Engineer: How does a helical minibinder grip exposed beta strands where hydrophobic patches lie among charges of both signs? The target is an integron gene cassette protein from an uncultured bacterium.

Target sequence: MKLTTKLTTALVVLFTCLSVSAQETTTSGDEKRVALNEVAVAHDDDGVAALQGTLRTTALNRSPESPVTNVRLIIKNTSGISYAFISGVVTFYDSAGIRCGEGVFKADALAVDESFDSDSPGVRIRCEATTWRIVATNLLPRVPPTPPTRQP

Starting binder: MSAREIYREDYKEFEKELKKQTKRVKYFIKISDSENFKKSGRNLLKDYKRLLKRFKKLLNAEKFDEDEAIYIKIQLNSAEDDIDIILDKYKEAQ

A model of the two together, with the target as the first chain:
Amino acid sequence: MKLTTKLTTALVVLFTCLSVSAQETTTSGDEKRVALNEVAVAHDDDGVAALQGTLRTTALNRSPESPVTNVRLIIKNTSGISYAFISGVVTFYDSAGIRCGEGVFKADALAVDESFDSDSPGVRIRCEATTWRIVATNLLPRVPPTPPTRQP
Amino acid sequence: MSAREIYREDYKEFEKELKKQTKRVKYFIKISDSENFKKSGRNLLKDYKRLLKRFKKLLNAEKFDEDEAIYIKIQLNSAEDDIDIILDKYKEAQ
């Protein structure tokens, strides 16, 4: 059937593409919101926990007229691999679940178990925040060290 | 001019930017010998395209959620910066 020849070729290519797309459809932006005193976790593309976030101090809440702008965020690499570059977003929510604070964090190099203090001057928390989360935007692995060729 | 119409102009500018960034990243993927940098570049483009699709859906929705539009723009701008950073780090590793 001539119609099936074209459709069969398109279906095979489409089926292959759909299979690849389906296996990568996990939403990287759906990180759990946690209480302000709890550790936030961001995952890599494989769903493995990669970053932990901790808020430094409790000066995070205030009013729309006096927003918090000096948010100190500690980001730790818990992935077991060193990164040459990381980036992500942090978001804050009120008790009704409405987002009222957003920021970006980036680091040039983050070794295994290393932490950095993200002084994010662009974050403005406009509410009485009760929960927060982090999402990894990019996790660029550093070239891993070549294993020693002389193993016992 | 409505907020929605202002953001439609922003969407058009990000669409133009996607074409430019796609050329940059595709050229980089073609010449790069690093699978980590290639994967990072592909993921950044994929994320940029996904964010634009969400932006378009938001702009066409019955009720316009401006707070979500602001958040999408923050992510689009961050992805552009990340592409620059990735390409610079590759050049430094040469």

Analyst: It has to cover the patches while giving nearby charges suitable partners. All structures and effects here come from comparing computed models, not from measurement. Substituted residues are always the binder's, and their contact partners are the target's.

Engineer: The first round makes L44I, D67N, Q75M and D82S. L44 rests on target N138, D67's backbone bonds to R99, and Q75 grazes V89. D82 touches F85, hydrogen-bonds to S87 and pairs with K106. Does the variant enhance binding?

Analyst: No, predicted binding falls sharply. I44 and M75 keep similar contacts, N67 grazes R126, and S82 retains only F85. Binder S40 also loses its bond to N138. The lost polar contacts probably matter, though no substitution is isolated.

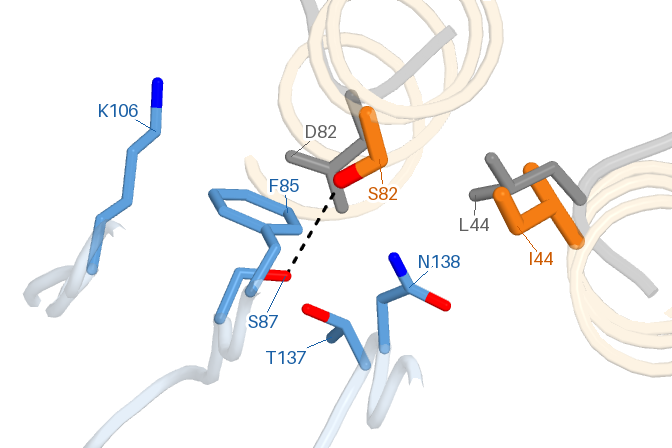
D82S and L44I near target F85, S87, K106 and N138, with old side chains gray, new ones orange and target residues blue. Throughout, dashed lines are the polar contacts of just the one model drawn; the description keeps to bonds found in a majority of the models.

Engineer: I70Y and D88E replace helix 3 residues with no steady contact. Where does this land relative to the parent sequence, our best so far?

Analyst: Above it in the predictions, so both carry forward. Y70 lies against target G122 and R124 and bonds to the G122 backbone, while E88 stays free. The pose shifts, pairing binder R54 with E102 and binder D67 with R126. Tyrosine plausibly suits this loop by offering both a broad ring and a hydroxyl.

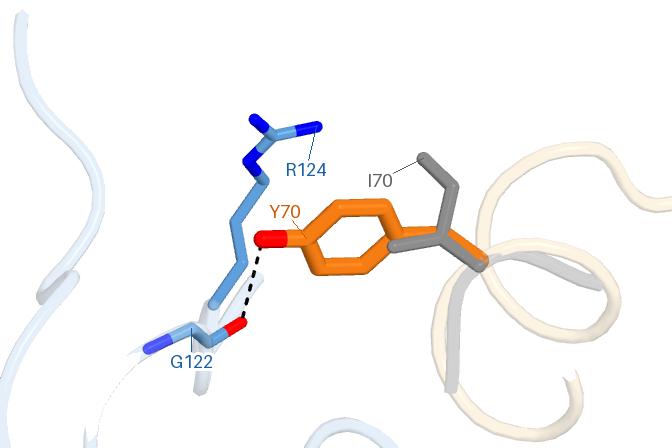
I70Y near target G122 and R124, with the old binder laid onto the new pose.

Engineer: Suppose the parent sequence acquires D10E, D47Y, I74M and L87I. D47 grazes target T137, I74 touches G122, and the others lack steady contacts. Which way would binding move?

Analyst: Upward, the models predict, and all four carry forward. Y47 settles on T137 and M74 on G103, while E10 and I87 remain unengaged. The ring and the flexible methionine may cover the strands better, particularly where glycine leaves room.

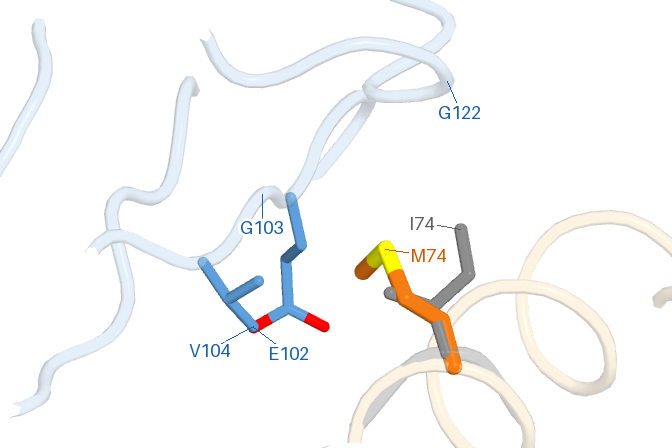
I74M near target E102, G103, V104 and G122.

Engineer: S34Y changes a loop residue without steady contact, and N43K replaces a hydrogen-bond partner of target D45. Does this enhance binding?

Analyst: No, predicted binding is far weaker. The binder sits differently, and neither new residue holds a contact, despite lysine's potential to pair with aspartate. The local contacts don't reveal which is responsible.

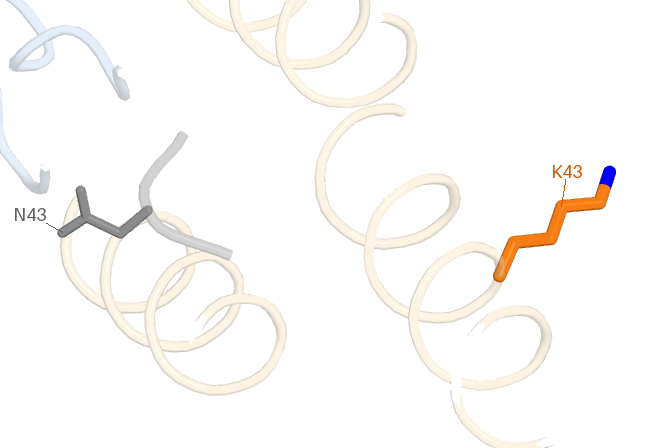
N43K, with the old binder laid onto the new pose.

Engineer: Next come Y70E, Y71M, M74I and I86V. Y70 holds target G122 and R124, while Y71 covers C100 through E102 and bonds to the C100 and R124 backbones. M74 touches G103, and I86 grazes F85, N138 and L140. Where does this land?

Analyst: On par in the models, so the parent sequence stays. E70 and I74 disengage, M71 covers E102 and G103, and V86 remains marginal. Binder Y47 gains V89, which may help offset the losses.

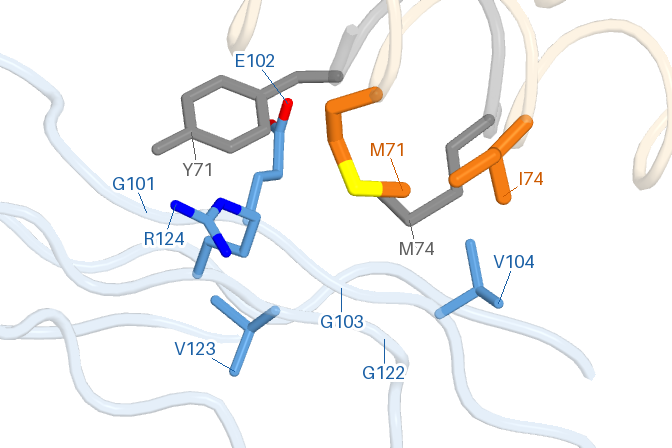
Y71M and M74I near target G101, E102, G103 and R124.

Engineer: Which way would binding move with F37I, S40H, N43K and M74Y? F37 grazes target L140, S40 bonds to N138, N43 bonds to D45, and M74 touches G103.

Analyst: Downward, by prediction. I37 disengages, but H40 reaches L139 through P141, K43 pairs with D45, and Y74 covers V104, P121 and G122. Binder Y71 loses its packing against C100. With so much gained, the contacts don't readily explain the decline.

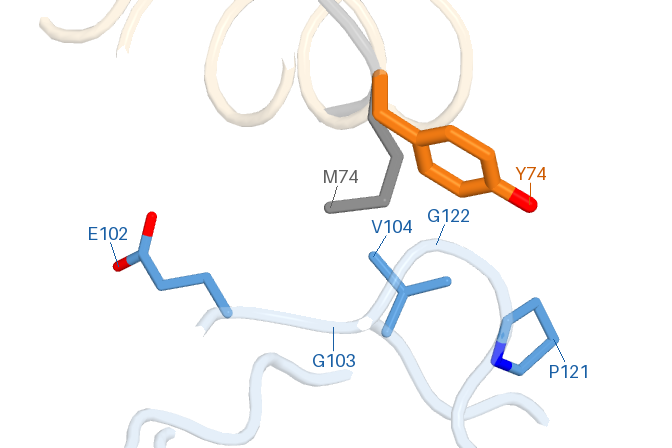
M74Y near target G103, V104, P121 and G122.

Engineer: S34Y and N77R both replace residues without steady contacts. Does the pair enhance binding?

Analyst: No, modelled binding drops steeply. Neither engages the target, and the pose shifts, separating binder N36 from P141 and binder K39 from D45. A bulky loop residue may disturb the neighboring helix 2.

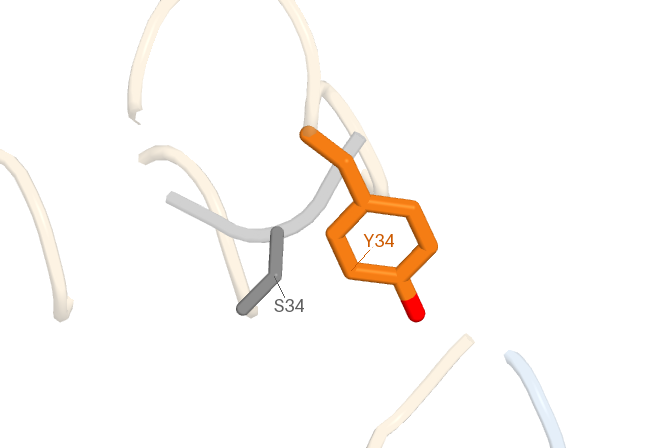
S34Y in the binder's loop.

Engineer: Where does N36T, L44Q, D67E and D81Q land? N36 touches target P141, L44 touches N138, D67 pairs with R126, and D81 grazes K106.

Analyst: Below the parent sequence in predicted binding. T36, Q44 and Q81 keep their partners, while E67 moves its salt bridge to R124. Binder S40 loses its N138 bond, as it does in the L44I round, so leucine may help maintain the local fit.

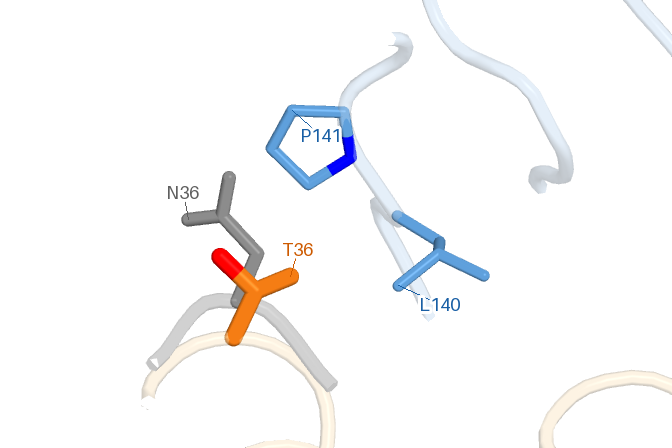
N36T near target L140 and P141.

Engineer: Suppose we add R54H, D67Y, Y70S and I85W. R54 pairs with target E102, D67 with R126, Y70 holds G122 and R124, and I85 rests on F85. Which way would binding move?

Analyst: Far downward, the models suggest. They give no reliable placement, so new contacts are unknown. Removing charge pairs and a ring while adding bulk beside F85 may be too disruptive.

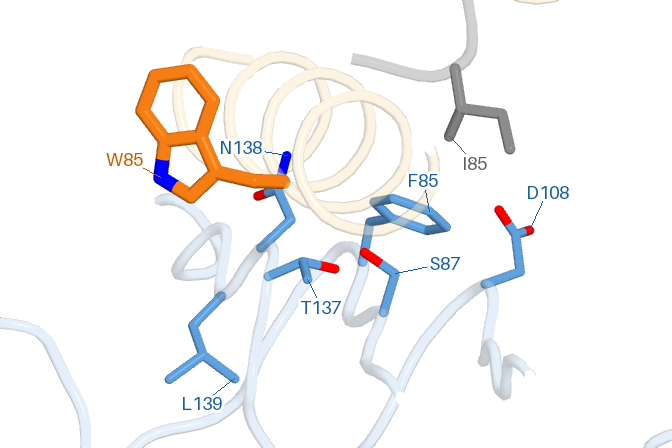
I85W near target F85, S87 and N138, with the variant laid onto the earlier pose.

Engineer: Does L44R, Y47Q, S78W and K89N enhance binding? L44 touches target N138, Y47 covers T137, S78 bonds to K106, and K89 pairs with D108 and touches L140.

Analyst: No, predicted binding is much poorer, again without a trustworthy arrangement. Both interface helices change at once, and the cause can't be assigned.

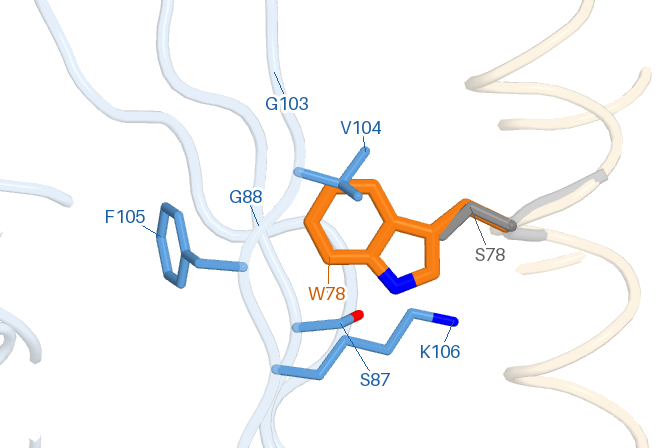
S78W near target S87, V104 and K106, with the variant laid onto the earlier pose.

Engineer: Take S40V, Y71W, S78Q and I85T. The serines bond to target N138 and K106 respectively, Y71 holds C100 through E102 and R124, and I85 meets F85. Where does this land?

Analyst: About level by prediction, and it isn't kept. In a shifted pose, V40 meets L140, W71 covers V89 and E102 through V104, Q78 bonds to the G88 backbone, and T85 keeps F85. New packing may compensate for the lost bonds.

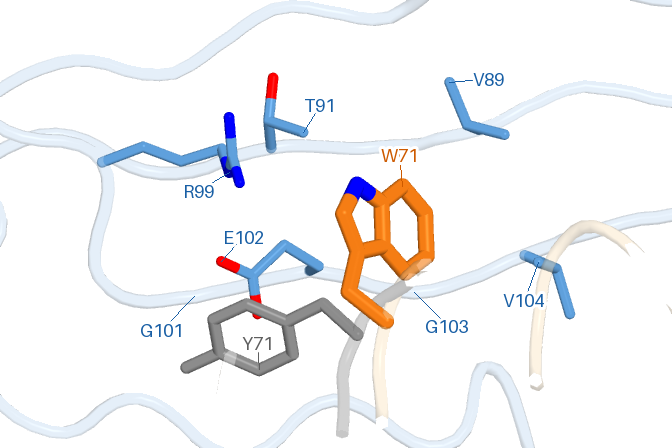
Y71W near target V89, E102, G103 and V104.

Engineer: Which way would N36S and D82Q move binding? N36 touches target P141, and D82 engages F85, S87 and K106.

Analyst: Downward, in the models. S36 keeps P141, and Q82 keeps F85 and S87 but lacks the K106 salt bridge. Binder Y70 and Y71 also lose contacts. Together with the D82S round, this suggests that the negative charge matters.

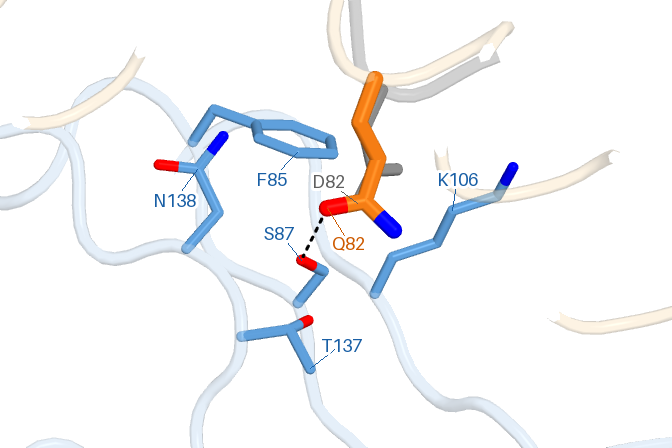
D82Q near target F85, S87 and K106.

Engineer: Now R54E, D67E, E68S and Q75E. R54 pairs with target E102, D67 with R126, and E68 with R99 and R126. Q75 touches V89 and bonds to E102. Does this enhance binding?

Analyst: No, it greatly reduces predicted binding. E67 keeps R126, but E54 and S68 disengage, and E75 only brushes V89 and R99. Removing an acid from the arginines while replacing E102's partners with acids probably spoils the charge match.

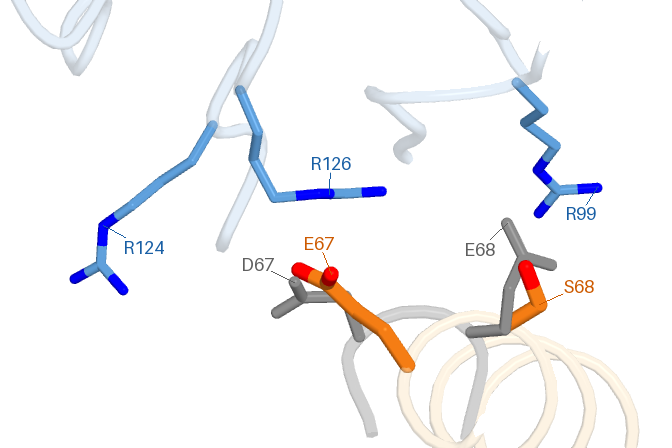
D67E and E68S near target R99, R124 and R126.

Engineer: Where does Y71F, M74I, Q75F and K89S land? Y71 bonds to the target's C100 and R124 backbones, M74 touches G103, Q75 engages V89 and E102, and K89 holds D108 and L140.

Analyst: Far below the parent sequence, as modelled. F71 touches R124, I74 disengages, F75 covers E102 and V104, and S89 only skims A84 and L140. Losing polar contacts all along helix 3 may outweigh the aromatic packing.

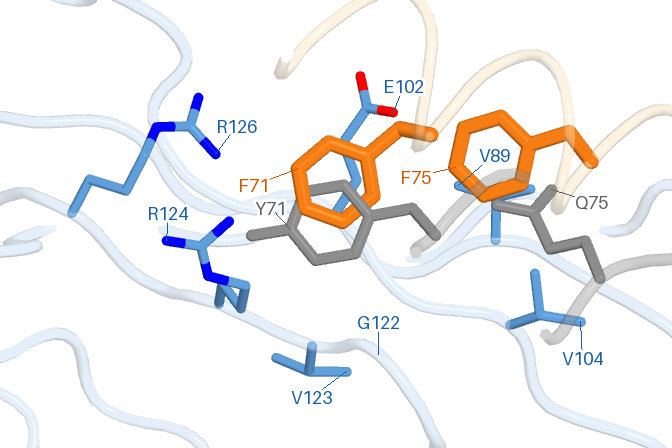
Y71F and Q75F near target V89, E102, V104 and R124.

Engineer: Imagine Y47W, R54Q, D67N and K89R. Y47 covers target T137, and the others pair with E102, R126 and D108 respectively. Which way would binding move?

Analyst: Probably nowhere; the prediction is flat and the parent sequence stays. W47 keeps T137, Q54 disengages, and R89 brushes A84 and D108. N67 hydrogen-bonds to R99 and R126, perhaps standing in for its lost salt bridge.

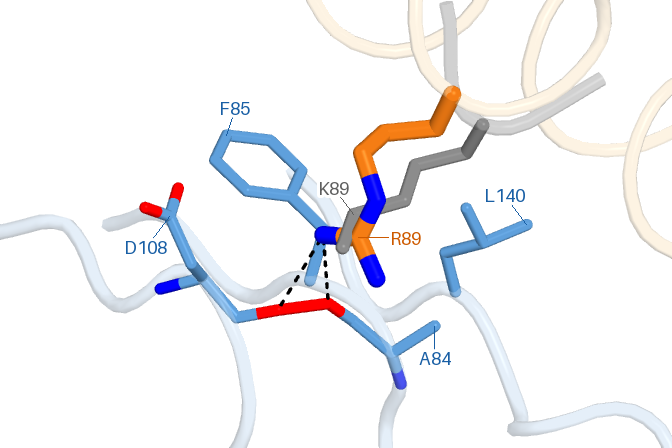
K89R near target A84, F85, D108 and L140.

Engineer: Does S34Y with D81E enhance binding? S34 has no steady partner, and D81 grazes target K106.

Analyst: No, computed binding is far worse. Y34 reaches V143 and E81 pairs with K106, but the pose shifts, and binder N36 and K39 again lose P141 and D45. Every S34Y variant moves the binder and fares badly, which implicates the tyrosine, although it never appears alone.

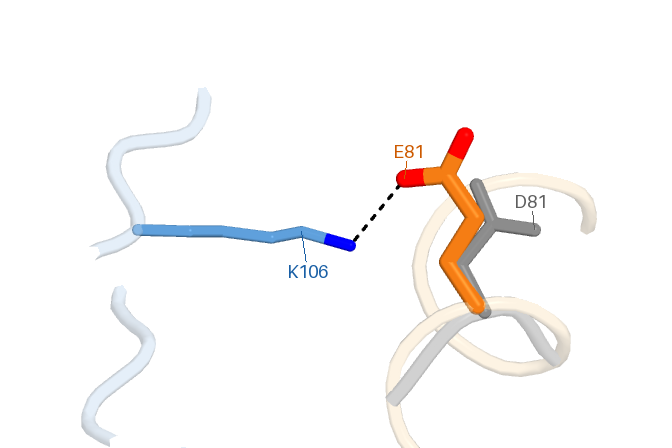
D81E beside target K106.

Engineer: Where does K73A with Q75L land? K73 has no steady contact, while Q75 touches target V89 and bonds to E102.

Analyst: On par in predicted binding, so neither is kept. A73 stays free, and L75 retains V89. The E102 hydrogen bond appears dispensable here, perhaps because leucine suits the hydrophobic valine.

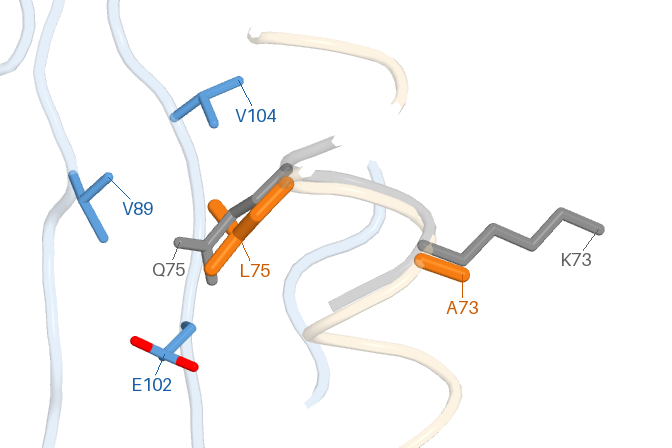
Q75L and K73A with target V89, E102 and V104.

Engineer: Suppose the parent sequence takes Y71N, M74L, D81E and K89M. Y71 holds target C100 through E102 and R124, M74 touches G103, D81 grazes K106, and K89 holds D108 and L140. Which way would binding move?

Analyst: It is expected to stay flat, so nothing carries forward. N71 touches E102, L74 brushes G122, E81 pairs with K106, and M89 lies against A84 and F85. The new salt bridge and methionine packing may balance the losses.

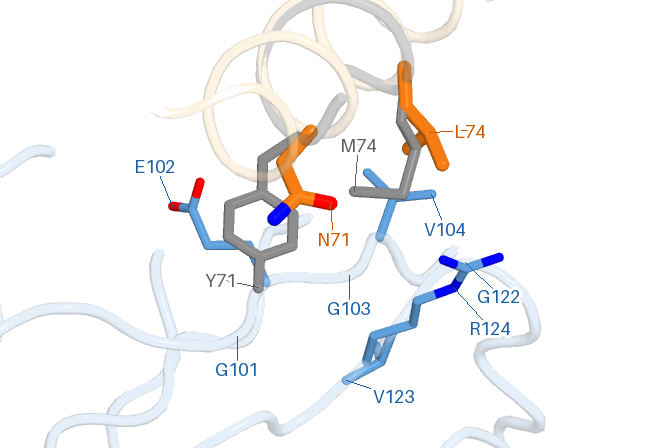
Y71N and M74L near target E102, G103 and G122.

Engineer: Which design comes out best overall?

Analyst: The one from round three, carrying D10E, D47Y, I70Y, I74M, L87I and D88E. Its predicted binding is far better than the start's, and its interface is confidently modelled.

Final binder: MSAREIYREEYKEFEKELKKQTKRVKYFIKISDSENFKKSGRNLLKYYKRLLKRFKKLLNAEKFDEDEAYYIKMQLNSAEDDIDIIIEKYKEAQ

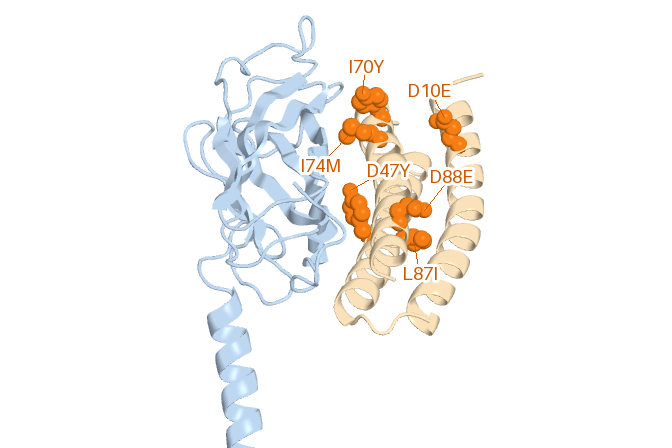
The final complex, with the target pale blue, the binder pale orange and side chains that differ from the start as orange spheres.

Engineer: What does this target want from a binder?

Analyst: The predictions favor helix 3 lying along the strands with matched charges: binder D82 at target K106, and acids such as binder E68 near R99 and R126. Binder I85 covers F85, while on helix 2, L44 rests on N138, with N36 and K39 holding target P141 and D45. They also favor broad or flexible side chains at binder Y47, Y70 and M74, though these arrive alongside other substitutions and none appears indispensable.

Binder positions 71 and 75 accept varied chemistry in some combinations, and position 89 fares better with long side chains (lysine, arginine or methionine) than with short polar ones. The models argue against tyrosine at binder 34, neutralizing D82, replacing L44, and facing target E102 with more acids. Extra contacts alone don't ensure better predicted binding, so judge each by what the rest of the interface gives up.